# Designing a minibinder against a FixH family protein

The target is a FixH family protein from Bacillaceae.

Target sequence: MRGLLTTILAFILLVGCSQEDGGNEVSLEMIDVTIDVEDEQQVGELFDLQTWVAQGDDKVEDAHEVLFELWKNGDRDNGEFHEAVHEKDGLYSAPVKVSEDGIYLLQAHVTARDMHVMPTQEIIVGAVSEEEREAFYEDRE

Starting binder: DDDDYLLYIELYEYIDDDNFIRYEIPIRVSDDGNYLEVYIYEYEYNSKYNKIYERMSAELRIKIQQ

Predicted complex (target, then binder):
Amino acid sequence: MRGLLTTILAFILLVGCSQEDGGNEVSLEMIDVTIDVEDEQQVGELFDLQTWVAQGDDKVEDAHEVLFELWKNGDRDNGEFHEAVHEKDGLYSAPVKVSEDGIYLLQAHVTARDMHVMPTQEIIVGAVSEEEREAFYEDRE
Amino acid sequence: DDDDYLLYIELYEYIDDDNFIRYEIPIRVSDDGNYLEVYIYEYEYNSKYNKIYERMSAELRIKIQQ
């Protein structure tokens, strides 16, 4: 999978555009942003929103911004933003507590290496029936 | 004129016969003309629910050299 995106970026460079020669090394690999949060959580308990940020084998410790957007499914307008801090080795985290049962969406907004990457993951908080889960997948945008 | 983007790439990766990931990659020149702006959207299609949803999006900027 990642090889496909790397190949696309290499092809774009063959069209005649190249990065300006600056600094030590310029990487053309897309940053890899991986949300690392247990997909089931409990209401009223503190947990960490977490994401790993890497570029190839390089741990990205100097992201310009890592912002977590957390919203209840169907209610993004009332979602919350949580600014993350770098812990170590490209891991960024922010603590959060959720007060209502439901299925939530977590999107990491990561700006680093002149890239902006936004993976999304679902999180089930509290008591959620199988019928509710099925409805979520049928209605997810 | 009507050229909102320079190039638009659409690719499919099949997970199995009925399920796939669609990549949409519009490429445009920035408003100041100094960068290529490359956008990447990953959409997952799930045949069980007959739904497609975005699982990742990205933006890259590549400086244009003359």

All structures here are computed, and every effect on binding comes from calculation rather than experiment.

## p.Lys63Pro

The first mutant, p.Lys63Pro, ranks about level with the starting binder, which remains the template. In the binder's fourth strand, Lys63 forms a salt bridge with target Glu20, whereas proline only grazes target Gly16. Elsewhere, binder Ile40 gains contact with target Leu9, while binder Lys48 and Tyr49 lose their polar links to target Glu134. The Glu20 bridge appears dispensable.

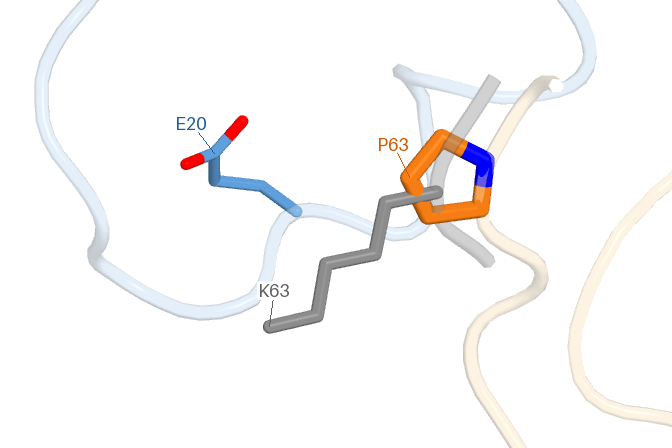
Close-up of p.Lys63Pro and target Glu20, with the old side chain in gray, the new one in orange and the target in blue. Each close-up shows one of several predicted models, with close polar atoms joined by dashes; some don't hold up in repeat predictions, and the text doesn't count them.

## p.Ser57Pro

The change p.Ser57Pro is predicted to diminish binding sharply and is dropped. Binder Ser57 lies midway along a stretch of strand 4 that pairs with a target strand, and its backbone hydrogen-bonds to that of target Met118. The mutant yields no reliable model of the complex. Proline lacks an amide hydrogen and constrains the backbone, so it probably disrupts this pairing.

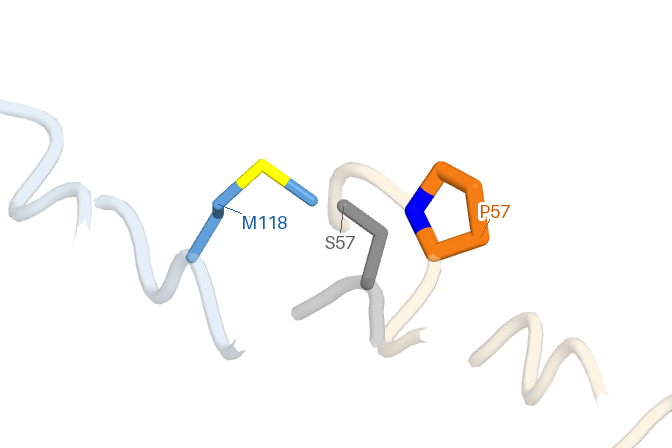
Close-up of p.Ser57Pro with target Met118.

## p.Glu54Gln and p.Gln65Asn

Together, p.Glu54Gln and p.Gln65Asn rank higher, and this mutant becomes the template. In binder strand 4, Glu54 brushes target Gln107, Arg140 and Glu141, while Gln54 brushes only Glu141. Near the binder's C terminus, Gln65 rests against target Glu20, and the shorter Asn65 just reaches target Gly16.

Removing a negative charge near target Glu141 might help, but neither change is tested alone. The contacts offer little explanation, especially as binder Leu11 loses target Leu4 and binder Lys48 loses its salt bridge to target Glu134.

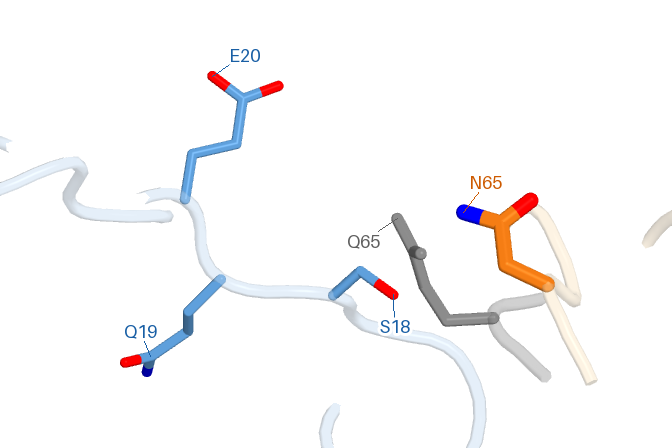
Close-up of p.Gln65Asn with target Ser18, Gln19 and Glu20.

## p.Glu42Tyr

With p.Glu42Tyr, the binder ranks far lower, so the template is kept. Glu42, in binder strand 3, forms a salt bridge with target Arg2. Tyrosine removes the charge and adds a bulky ring, and the mutant cannot be placed on the target with confidence. Either difference could be responsible.

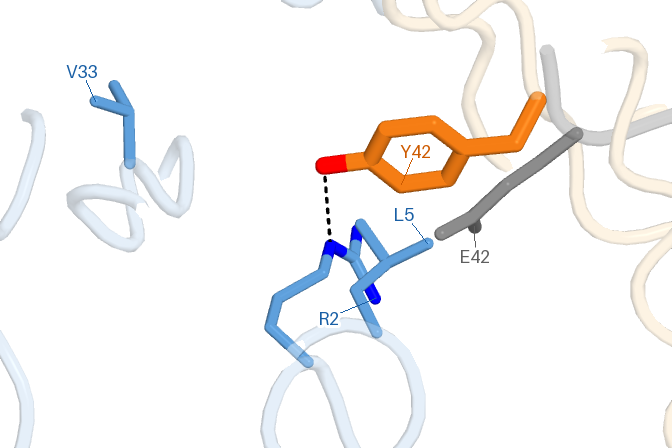
Close-up of p.Glu42Tyr with target Arg2, Leu5 and Val33.

## p.Ile52Leu

The change p.Ile52Leu is predicted to boost binding and is carried forward. Both residues, in binder strand 4, make only glancing contact with target Arg140 and Glu141, so the contacts do not explain the gain. Leucine stays hydrophobic while moving the branch point away from the backbone, which may suit the local fold.

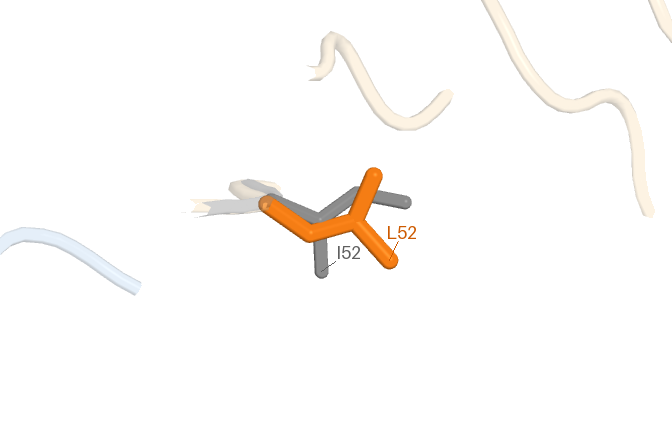
Close-up of p.Ile52Leu, with no target residue near enough to show.

## p.Tyr49Arg and p.Met56Glu

Combining p.Tyr49Arg with p.Met56Glu ranks far lower, and both changes are discarded. From a binder loop, Tyr49 hydrogen-bonds to target Glu134 and lies against that residue, Tyr137 and Glu138 in a target helix. Binder Met56 covers Val117 and Pro119 on the target strand.

No dependable complex emerges for the mutant. Losing the aromatic ring could be costly, as could putting a charge against a nonpolar patch, but the two effects cannot be separated here.

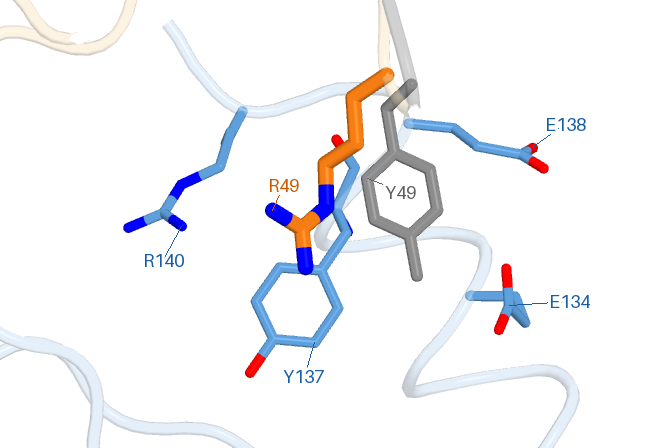
Close-up of p.Tyr49Arg laid onto the template's pose, with target Glu134, Tyr137, Glu138 and Arg140.

## p.Tyr12Ile

The p.Tyr12Ile mutant ranks lower and is set aside. Tyr12, in binder strand 1, lightly touches target Met1, while isoleucine makes no consistent target contact. Binder Ile9 gains target Ile12, and binder Ile40 loses target Met30. With so little direct contact at stake, the ring may matter mainly for the binder's own packing.

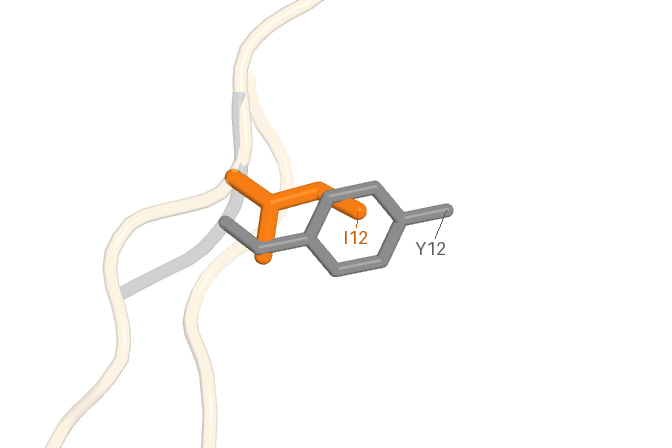
Close-up of p.Tyr12Ile, with no target residue in drawing range.

## p.Tyr53Gln

Predicted binding falls steeply with p.Tyr53Gln, leaving the template in place. Tyr53, in binder strand 4, lies against Arg140 and Glu141 at the end of the target chain. With glutamine, the binder's placement becomes uncertain. A broad aromatic face is a good partner for arginine, and a flexible amide is probably a poor substitute.

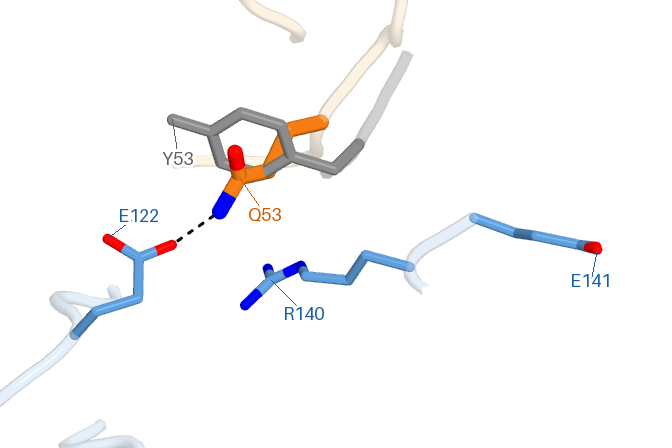
Close-up of p.Tyr53Gln with target Glu122, Arg140 and Glu141.

## p.Asn46Asp

The change p.Asn46Asp ranks higher and joins the template. Asn46, in binder strand 3, has no lasting contact with the target. Aspartate is nearly the same shape but negatively charged, and it forms a salt bridge with target Arg140. Binder Tyr53 also gains a hydrogen bond to that arginine, suggesting that the two side chains cooperate to hold it.

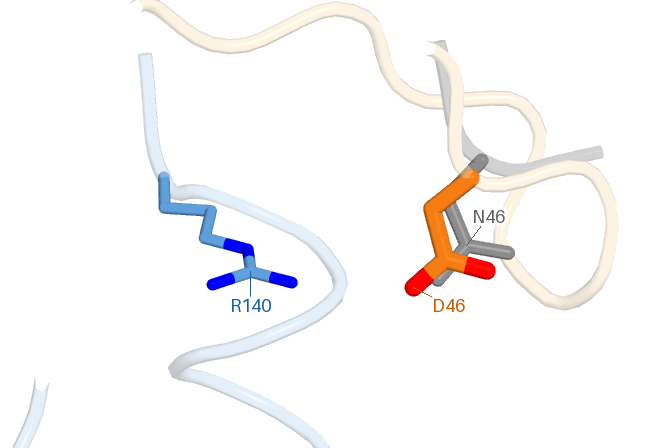
Close-up of p.Asn46Asp with target Arg140.

## p.Glu59Trp

Introducing p.Glu59Trp is predicted to boost binding, making this mutant the new template. In binder strand 4, both glutamate and tryptophan form a backbone hydrogen bond with target His116 and rest against it. The partner is unchanged, so the gain may come from the large indole ring covering the histidine more fully.

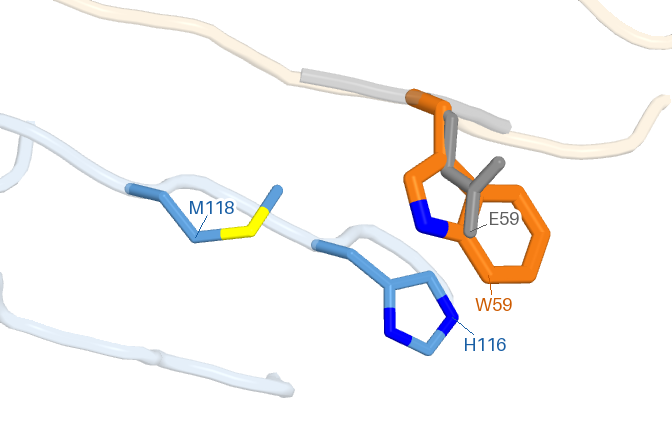
Close-up of p.Glu59Trp with target His116 and Met118.

## p.Glu13Val and p.Met56Ser

The pair p.Glu13Val and p.Met56Ser leaves the ranking essentially unchanged and is not adopted. In binder strand 1, Glu13 contacts target Met1, whereas valine contacts target Leu4. Binder Ser56 keeps methionine's contact with target Pro119 but loses Val117.

The binder also shifts on the target: its Leu60 gains target Met30, while its Leu11 and Tyr23 lose target Leu4 and Met1, respectively. Methionine at binder position 56 is therefore replaceable in this combination, though gains and losses may be cancelling.

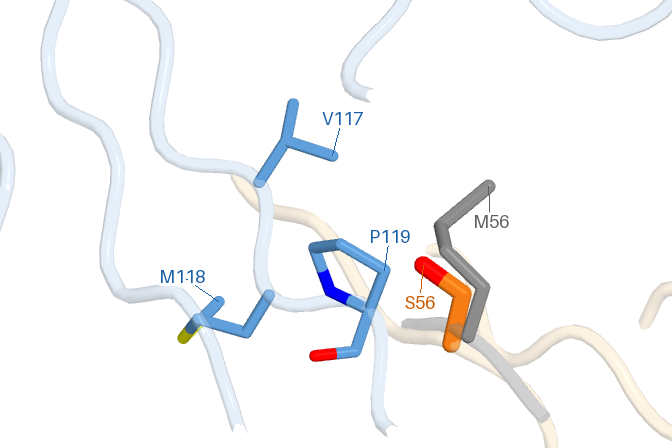
Close-up of p.Met56Ser with target Val117, Met118 and Pro119.

## p.Leu52Lys

The p.Leu52Lys mutant ranks far lower and is not kept. Lysine gives up leucine's faint contacts with target Arg140 and Glu141, and neighbouring binder Lys51 loses target Asp139. These losses seem small for so large a drop. Since isoleucine and leucine both fare better, a hydrophobic residue here may help position the start of binder strand 4.

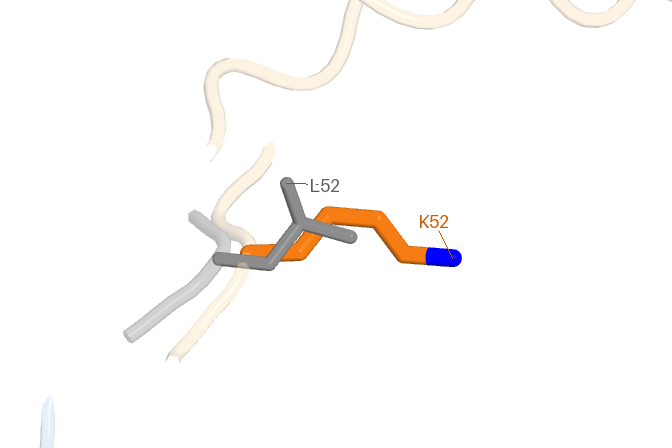
Close-up of p.Leu52Lys, with no target residue close enough to appear.

## p.Tyr23Trp and p.Lys63Glu

Making p.Tyr23Trp and p.Lys63Glu together has no clear effect on predicted binding, so the template stands. In binder strand 2, Tyr23 sits against target Met1, while the larger tryptophan only skims target Met1, Leu4 and Leu5. Binder Lys63 now just grazes target Cys17 and Ser18, and glutamate similarly grazes Gly16 and Cys17.

Binder Ile9 gains target Ile12 as binder Leu11 loses target Leu4. Taken with the earlier proline mutant, this suggests that binder position 63 has little need for a positive charge.

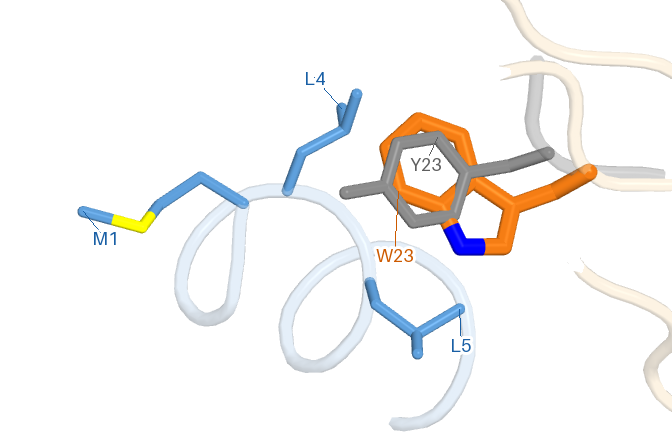
Close-up of p.Tyr23Trp with target Met1, Leu4 and Leu5.

## p.Arg55Tyr

With p.Arg55Tyr, the binder ranks much as before, and the template keeps arginine. Both residues, in binder strand 4, hydrogen-bond to target Thr120 from backbone to backbone. That bond uses no side-chain atoms, which probably explains why a ring can replace a charge.

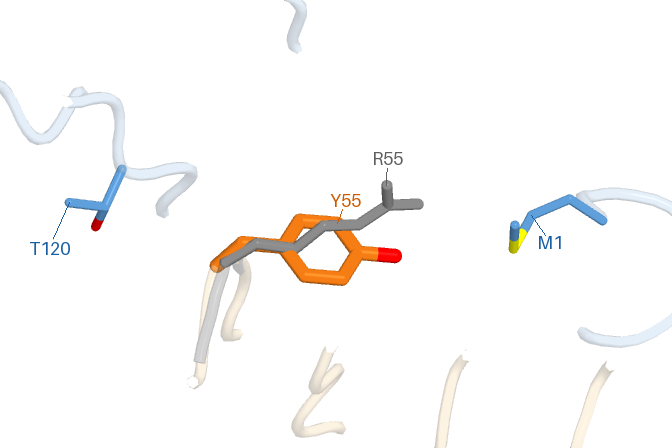
Close-up of p.Arg55Tyr with target Met1 and Thr120.

## p.Tyr12Phe

The change p.Tyr12Phe ranks on a par with the template and is not taken up. Phenylalanine retains tyrosine's slight contact with target Met1. Because isoleucine ranks lower at this binder position, the aromatic ring seems to matter more than the hydroxyl.

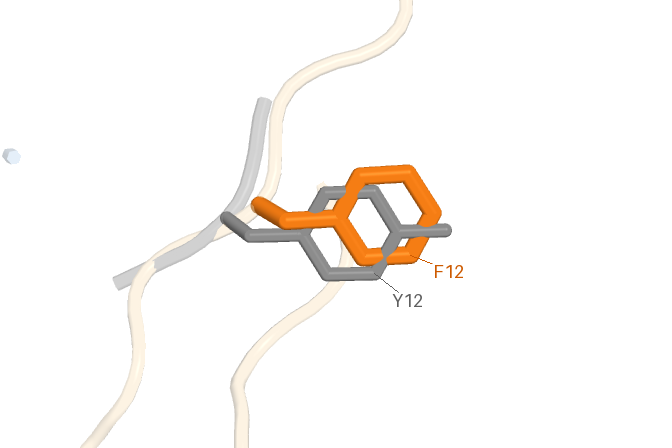
Close-up of p.Tyr12Phe, with no target residue near enough to draw.

## p.Arg55Ser

Predicted binding holds steady with p.Arg55Ser, and the template stays the same. Serine preserves the backbone hydrogen bond to target Thr120, although binder Leu11 and Tyr23 lose their respective contacts with target Leu4 and Met1. Arginine, tyrosine and serine all rank alike, pointing to the backbone as this position's main contribution.

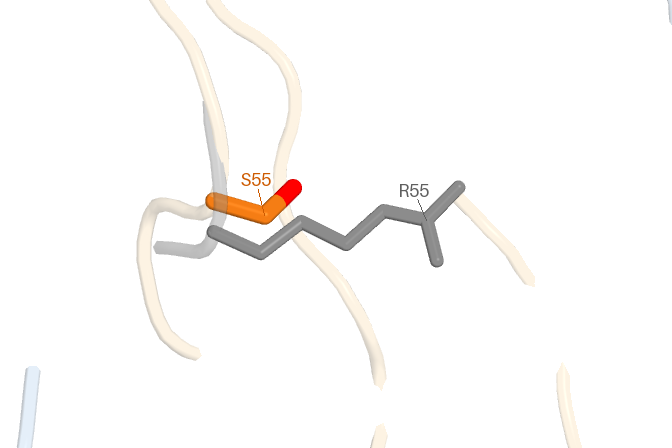
Close-up of p.Arg55Ser, with no target residue close enough to show.

## p.Tyr53Asp

The change p.Tyr53Asp is predicted to diminish binding greatly and is rejected. Binder Tyr53 now hydrogen-bonds to target Arg140 as well as lying against Arg140 and Glu141. Aspartate could in principle pair with the arginine, yet the mutant gives no trustworthy complex. Glutamine also ranks far lower here, so tyrosine's size and ring are the likely requirement.

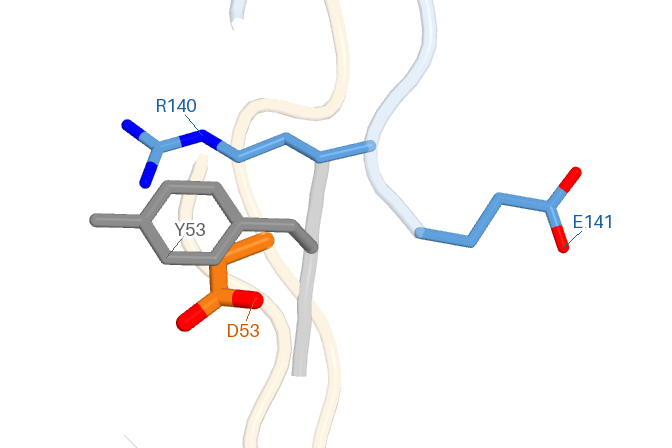
Close-up of p.Tyr53Asp laid onto the template's pose, with target Arg140 and Glu141.

## The final design

The best design carries p.Asn46Asp, p.Ile52Leu, p.Glu54Gln, p.Glu59Trp and p.Gln65Asn. It ranks far higher than the starting binder, and its interface is predicted with confidence.

Final binder: DDDDYLLYIELYEYIDDDNFIRYEIPIRVSDDGNYLEVYIYEYEYDSKYNKLYQRMSAWLRIKINQ

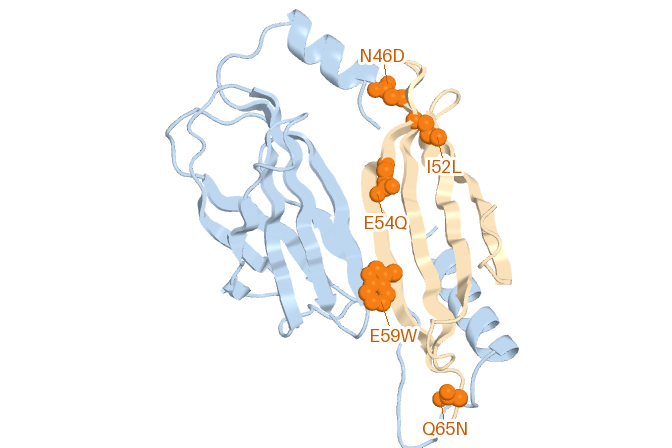
The whole final complex, with the target in pale blue, the binder in pale orange and the changed side chains as orange spheres.

## What this target wants from a binder

The predictions favor a strand that pairs with the target's, with binder positions 55, 57 and 59 making backbone hydrogen bonds to target Thr120, Met118 and His116. Position 55 accepts varied side chains, and 59 prefers tryptophan to glutamate. Alongside them, binder Met56 and Ala58 cover target Val117.

At the target's C-terminal end, the predictions favor aspartate at binder position 46 and tyrosine at 53, both engaging target Arg140, with leucine at 52. Binder Tyr49 and Lys51 extend this patch across target Glu134 to Asp139.

The target's N-terminal helix is met by hydrophobic binder residues Leu11, Ile27, Val38, Leu60 and Ile62, although none is varied here. Nearby, binder position 12 does best with an aromatic ring, while the more distant position 63 appears tolerant.

In the binder, the predictions argue against proline at 57, lysine at 52, glutamine or aspartate at 53, isoleucine at 12, tyrosine in place of Glu42, and arginine at 49 combined with glutamate at 56.